Side-chain swaps in a minibinder for an archaeal PIN domain-containing protein

The target, a PIN domain-containing protein from Archaea (possibly a single domain of it): MTPELLYKRQKWVEPYRFLEKVKSGNIRGYVLQFAVHGISAILARPDLVEAFLSEIATWRGLEIVKSNMEEEIEAARAAAKVGLDFDDGLHYYYAKKLGVPIVSFDKDFDKTDLKRLEPGEVVGG

The starting binder, 89 residues long: NNLAANANGAGGGAGHHYLIQLSKEDVNNAKSEYKKAYKKLKKLIKKSKKSKKEKKKLKEVAEAYAMRIATSPDGTMEKKMLKKFRKLL

Structure prediction before any mutation:
């Protein structure tokens, strides 16, 4: 077993434990509808999308955050100010609006005023 | 009554609320895990003595189980879901 394979196994356990807390409702997790649509585009096939949406609909702690045009305009302006692309900018905007940290491996958020946590930091405590 | 769920989601209490960003890599890995899990479940259906109509319904259940496995990359979920699925055959 190579060290790289051991590292990858450990990295997968922490996201799993975090997601289990969202599934059970012990953690309230917000996911942007924009991101759900991005996931759907990656899955591409309608049967995969149906299976995915049907599964996450059972997650007690999951809430899908919808946006409107006015908020997306404001998010784009905020992204430009802090030097993020639009995807990261939407996440930044809604994390700030909701008053919550972001759970993400993307270090680009570390240069903003937003608190970023990795899954292990949430579940490791 | 979903009063407990509403209390958890009503913007009360701090400390356990997070915005989640998923990476493209995580989604692609989950897609790969779904395909592997669904293939295993389809094999179990094919070997069963269920009718054609029953096998069609079981494929829908297999899709749900495979997605649950794929969104829980820990091997314990796979064992649990396979055990439950075998009870349907």
């Amino acid at each position: 077993m190579t060290p790289e394979l051991l590292y990858k196994r450990q990295k997968w356990v922490e996201p799993y434990r975090f997601l289990e807390k969202v599934k059970s409702g012990n953690i309230r997790g917000y996911v942007l509808q924009f991101a759900v649509h991005g996931i759907s585009a990656i899955l591409a096939r309608p049967d995969l999308v149906e299976a995915f949406l049907s599964e996450i609909a059972t997650w007690r702690g999951l809430e899908i955050v919808k946006s409107n045009m006015e908020e997306e305009i404001e998010a784009a302006r905020a992204a430009a100010k802090v030097g993020l692309d639009f995807d990261d900018g939407l996440h930044y905007y809604y994390a700030k609006k909701l008053g919550v940290p972001i759970v993400s491996f993307d270090k680009d958020f570390d240069k903003t005023d937003l608190k970023r946590l990795e899954p292990g930091e949430v579940v490791g405590g | 009554n979903n009063l407990a769920a509403n209390a958890n989601g009503a913007g009360g209490g701090a400390g356990h609320h997070y915005l989640i960003q998923l990476s493209k890599e995580d989604v692609n890995n989950a897609k790969s895990e779904y395909k592997k899990a669904y293939k295993k479940l389809k094999k179990l259906i094919k070997k069963s003595k269920k009718s054609k109509k029953e096998k069609k319904k079981l494929k829908e259940v297999a899709e749900a189980y495979a997605m649950r496995i794929a969104t829980s990359p820990d091997g314990t979920m796979e064992k649990k879901m396979l055990k439950k699925f075998r009870k349907l055959l």

The site combines strands and helices. Binder residues 16 to 21 form backbone hydrogen bonds with target R28, Y30, P101 and V103, while the binder's second and third helices meet a helical surface that includes target I42, L48 and E55.

All structures and binding effects here are computed, not measured. Each step is compared with the template, the best design so far, and a swap is carried forward only if it improves predicted binding.

Step 1 is R68L, in the third helix, where arginine forms a salt bridge with target E55. The predicted verdict is a loss. The mutant cannot be placed reliably on the target, so the missing bridge is only a plausible cause.

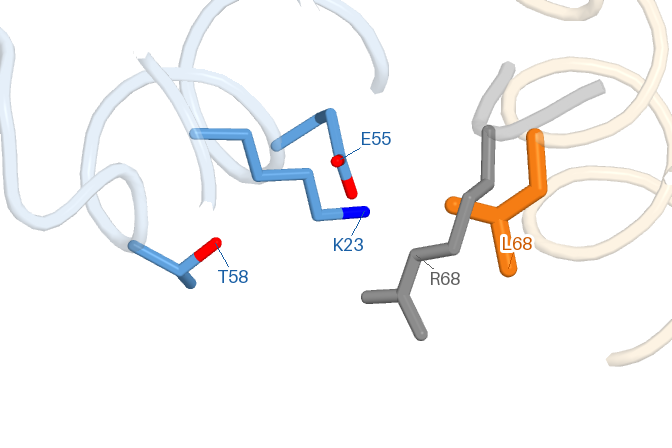
R68L with target K23, E55 and T58, showing the old side chain in gray, the new in orange and target residues in blue. Dashes in these pictures mark polar contacts in a single prediction; the description keeps to bonds found in a majority of the models.

Step 2, H16N, replaces a loop histidine that rests on target I27 and pairs with the R28 backbone. The mutant should bind much as the template does. Asparagine keeps the pairing and trades the I27 contact for a hydrogen bond to the target's N26 backbone, apparently an even exchange.

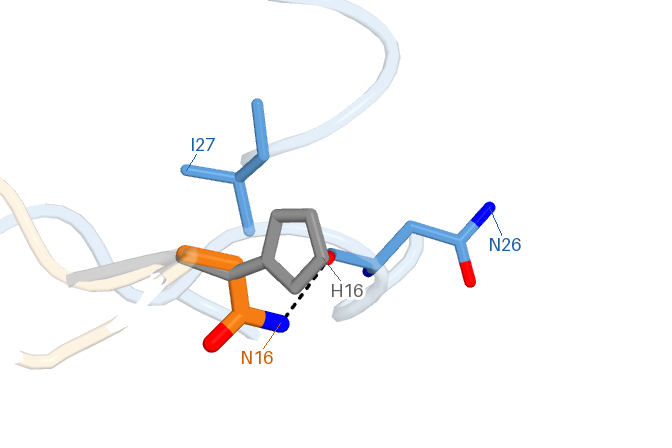
H16N with target N26 and I27.

Step 3, M67Y, alters a third-helix methionine lying against target A51, F52 and E55. Little change in binding is predicted. The binder shifts, leaving tyrosine grazing target M1. New packing on target V22, V31 and Y94 may offset lost hydrogen bonds to R28 and Y30.

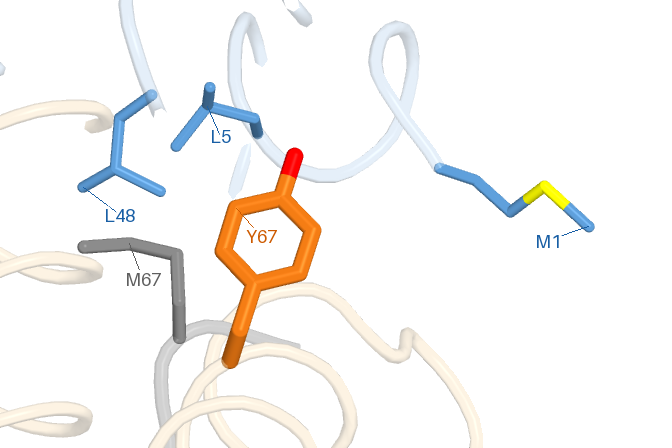
M67Y with target M1, L5 and L48, the old binder laid onto the new pose.

Step 4, D26F, replaces a second-helix aspartate that has no lasting target contact. The variant is predicted to be a far stronger binder and becomes the template. Phenylalanine settles against target W12, P15, Y16 and L19, a hydrophobic patch that probably suits a ring much better than a carboxylate, which is costly to remove from water. The pose also shifts: binder E25 reaches target K11 and W12, and the backbone of binder A70 bonds to target Y16, which binder D74 leaves.

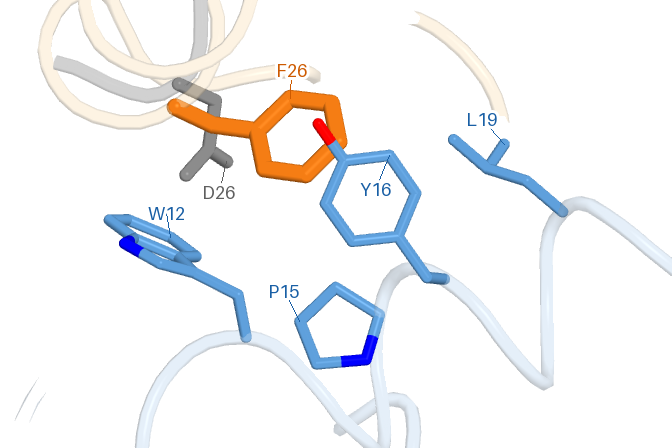
D26F with target W12, P15, Y16 and L19.

Step 5, E25Q, neutralizes the neighboring glutamate, which forms a salt bridge with target K11 and leans on W12. The computed verdict is a loss. Glutamine holds neither contact despite its similar size, suggesting that charge anchors this side chain.

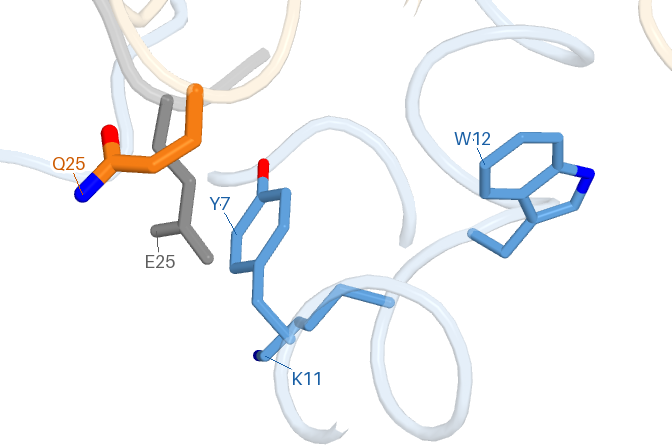
E25Q with target Y7, K11 and W12.

Step 6, H17Q, changes a strand histidine lying on target R28 and Y30. The mutant should bind about as well as the template. Glutamine preserves both contacts and adds a hydrogen bond to Y30, which may merely replace one to water.

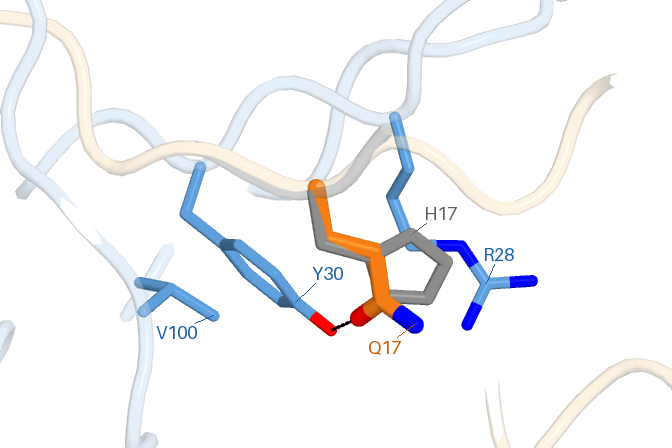
H17Q with target R28, Y30 and V100.

Step 7, N29W, enlarges a second-helix residue that touches target W12. The prediction is a worse binder. Tryptophan reaches both W12 and Y16 of the target, so the contacts alone do not explain the loss.

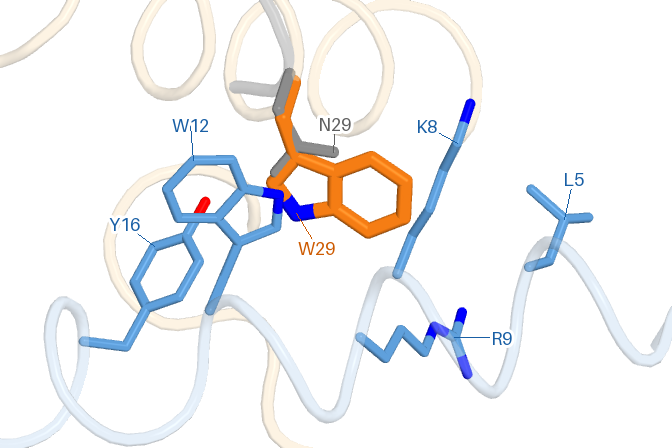
N29W with target residues including W12 and Y16.

Step 8, E63R, reverses the charge of a third-helix glutamate that sits against target D47. The variant is modelled as a stronger binder, and E63R joins D26F in the template. Arginine still touches D47, but no salt bridge appears, so relief of repulsion between two acids is the likeliest reason.

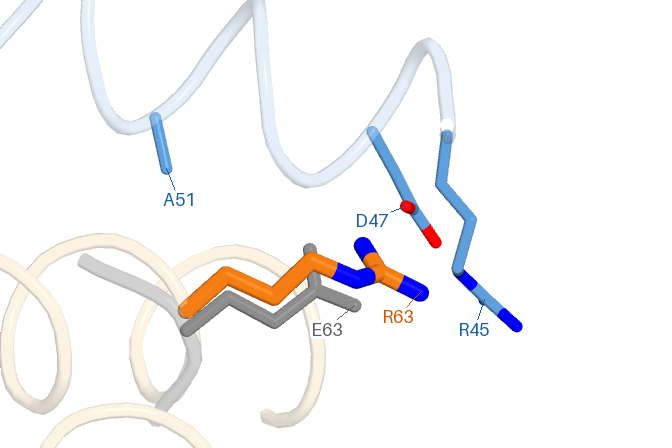
E63R with target R45, D47 and A51.

Step 9, A30I, replaces a second-helix alanine that only brushes target Y16. The predicted verdict is a gain, and the swap enters the template. Isoleucine packs against the tyrosine, and binder N29 gains a hydrogen bond to it. The larger nonpolar side chain probably fills space that a methyl group leaves open.

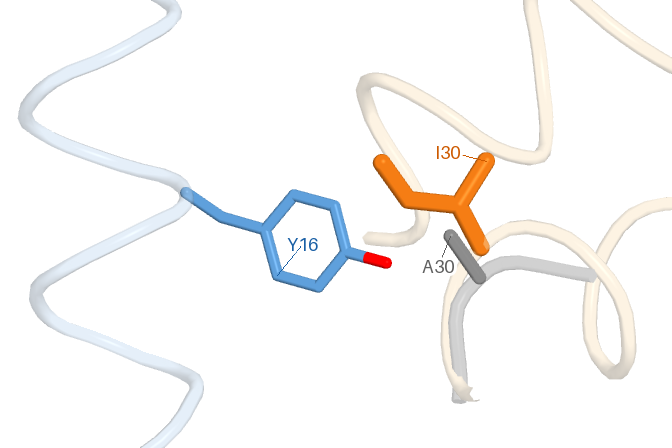
A30I with target Y16.

Step 10, K35E, changes a second-helix lysine with no regular partner on the target. The mutant should bind much like the template. Glutamate forms a salt bridge with target R45, and binder P73 meets target E20. However, binder I30 leaves target Y16, and binder T71 and S72 each lose a hydrogen bond, to target K23 and E20 respectively. These effects may cancel.

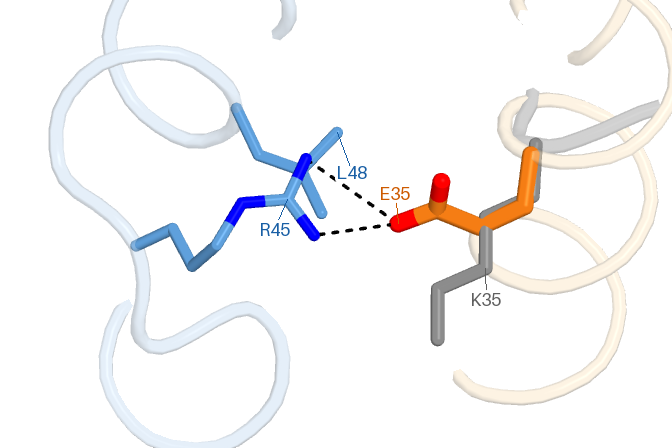
K35E with target R45 and L48.

Step 11 is Q21K, in the loop after the strand. Glutamine hydrogen-bonds to target D88 and S104, rests against H91 and F109, and pairs with the V103 backbone. Predicted binding is essentially unchanged. Lysine keeps the pairing and ring contacts, and its salt bridges with target D88 and D106 perhaps only repay the lost hydrogen bonds. Binder I30 and residues 71 to 73 change contacts as in step 10.

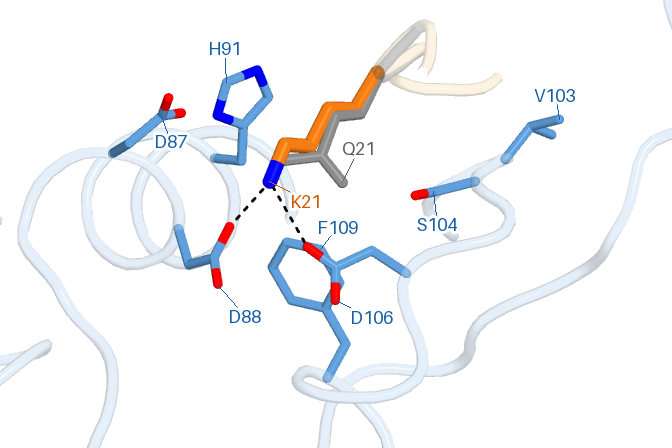
Q21K with target residues including D88, H91, S104 and D106.

Step 12, Q21E, puts an acid in place of the same glutamine beside target D88 and S104. The variant is computed to bind about as strongly as the template. Glutamate lies near the like charges of target D87, D88 and D106, yet retains H91, V103 and S104, and the peripheral changes of step 10 recur. Since either charge is tolerated, backbone pairing and packing may matter more here.

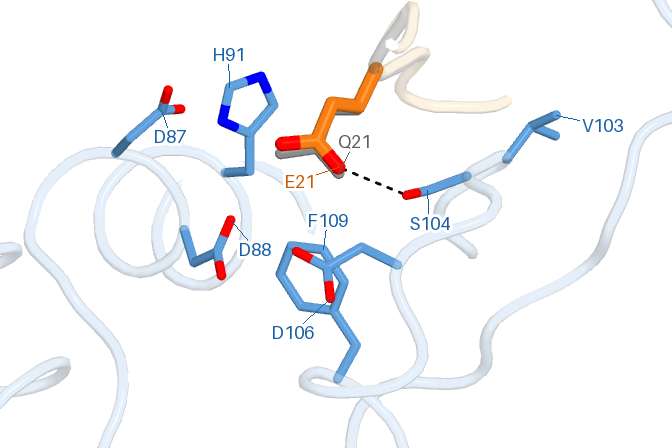
Q21E with target residues including D87, D88, S104 and D106.

Step 13, N28L, replaces a second-helix asparagine that skims target I42. The predicted verdict is neutral. Leucine makes fuller contact with I42, to no evident benefit. The same peripheral changes appear again, suggesting that they are not specific to any one swap.

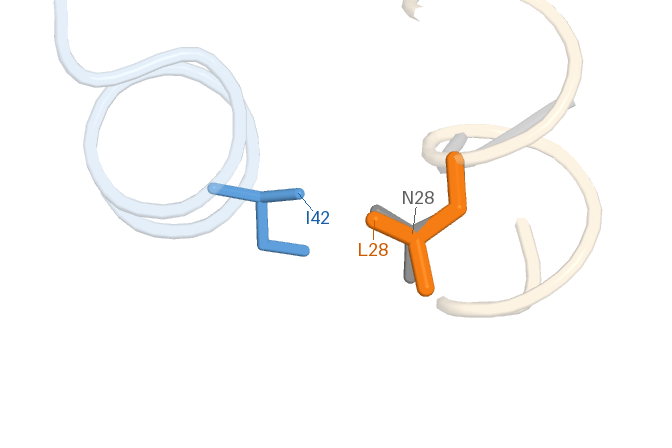
N28L with target I42.

Step 14, M67F, returns to the methionine on target A51, F52 and E55. The mutant is expected to bind far less avidly than the template. Phenylalanine keeps A51 and F52, loses E55, and adds target L43 and L48. A rigid ring may fit this surface less well than flexible methionine. The tyrosine tolerated on an earlier template sits elsewhere, in a shifted pose, and so may escape that cost.

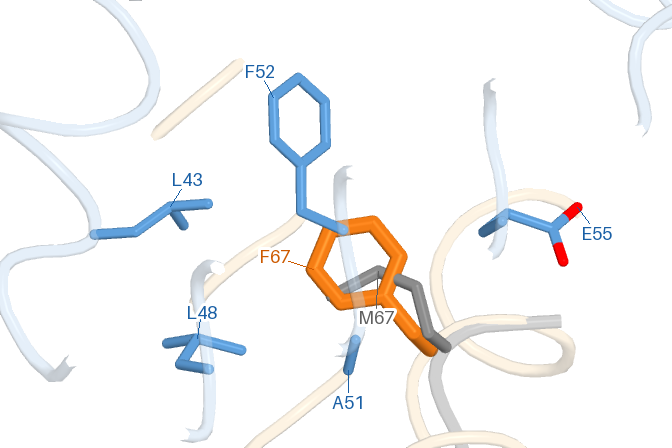
M67F with target L43, L48, A51, F52 and E55.

Step 15, L3E, alters a first-helix leucine with no persistent target contact. No real change in binding is predicted. Glutamate comes near the target's own E63, but any repulsion seems unimportant at this fringe of the interface.

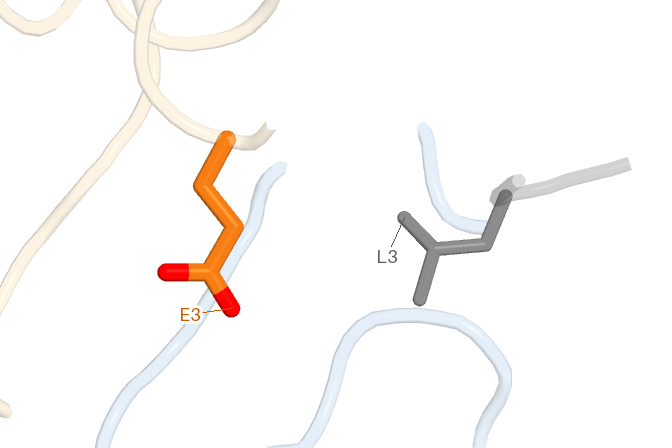
L3E, the old binder laid onto the new pose, with no target residue near enough to draw.

Step 16 applies H17Q to the current template, where histidine still touches target R28 and Y30. The variant is predicted to bind about as well as the template. Glutamine stays against R28 and exchanges packing on Y30 for a hydrogen bond, apparently of similar worth.

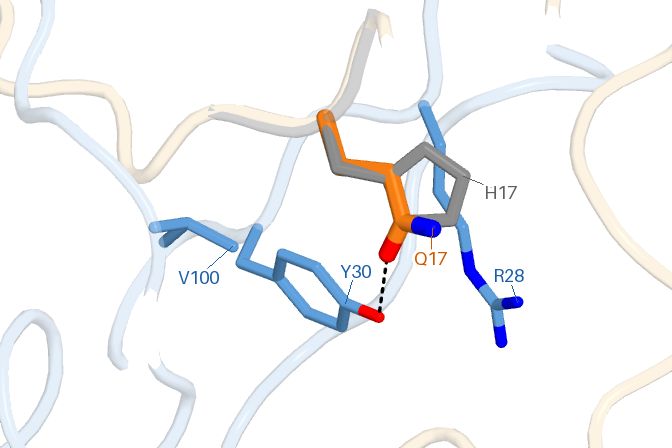
H17Q with target R28, Y30 and V100.

Step 17, A7V, enlarges a first-helix alanine that lacks a stable target contact. The computed verdict is neutral. Valine just reaches target L98, probably burying too little surface to matter, while binder I30 loses touch with target Y16.

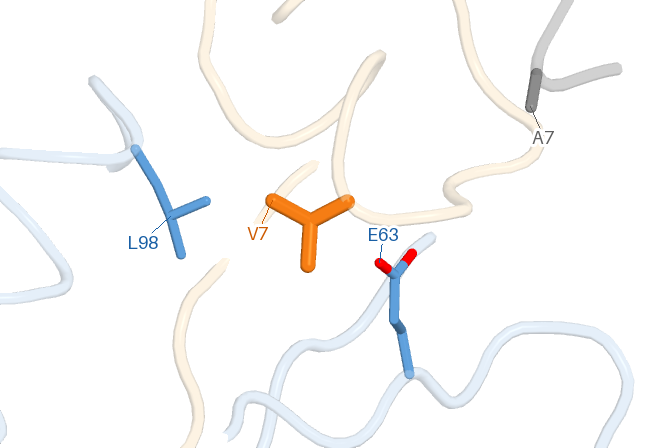
A7V with target E63 and L98, the old binder laid onto the new pose.

Step 18, K24M, replaces a second-helix lysine lying against target I42. The mutant should bind much as the template does. Methionine makes the same contact, suggesting that lysine serves here through its hydrocarbon stem.

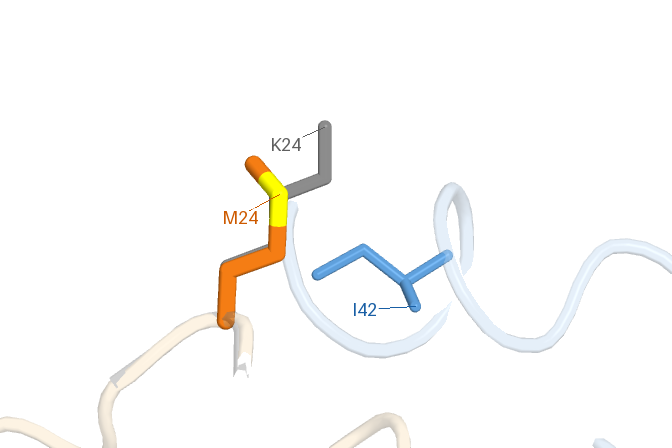
K24M with target I42.

The best design overall carries D26F+E63R+A30I and is predicted to bind far better than the start, with a confidently modelled interface. Its sequence is: NNLAANANGAGGGAGHHYLIQLSKEFVNNIKSEYKKAYKKLKKLIKKSKKSKKEKKKLKEVARAYAMRIATSPDGTMEKKMLKKFRKLL

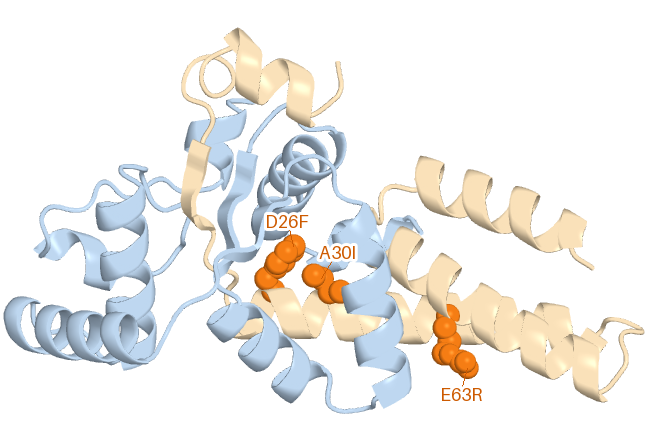
The final complex, with the target pale blue, the binder pale orange and side chains that differ from the start as orange spheres.

The predictions favor a binder that pairs a strand with the target's strands and covers its hydrophobic helical surface. Binder Y18, L19 and I20 supply backbone hydrogen bonds and nonpolar packing, although no step tests them. Facing target W12 and Y16, the favored binder residues are an aromatic at 26, a branched aliphatic at 30 and an acid at 25 to meet target K11. In the third helix, they are methionine at 67 and arginines at 63 and 68, opposite target D47 and E55.

The predictions argue against acids at binder positions 26 and 63, glutamine at 25, tryptophan at 29, leucine at 68 and especially phenylalanine at 67. Positions 3, 7, 16, 17, 21, 24, 28 and 35 tolerate the swaps tried, but even an added salt bridge or closer packing there brings no predicted gain.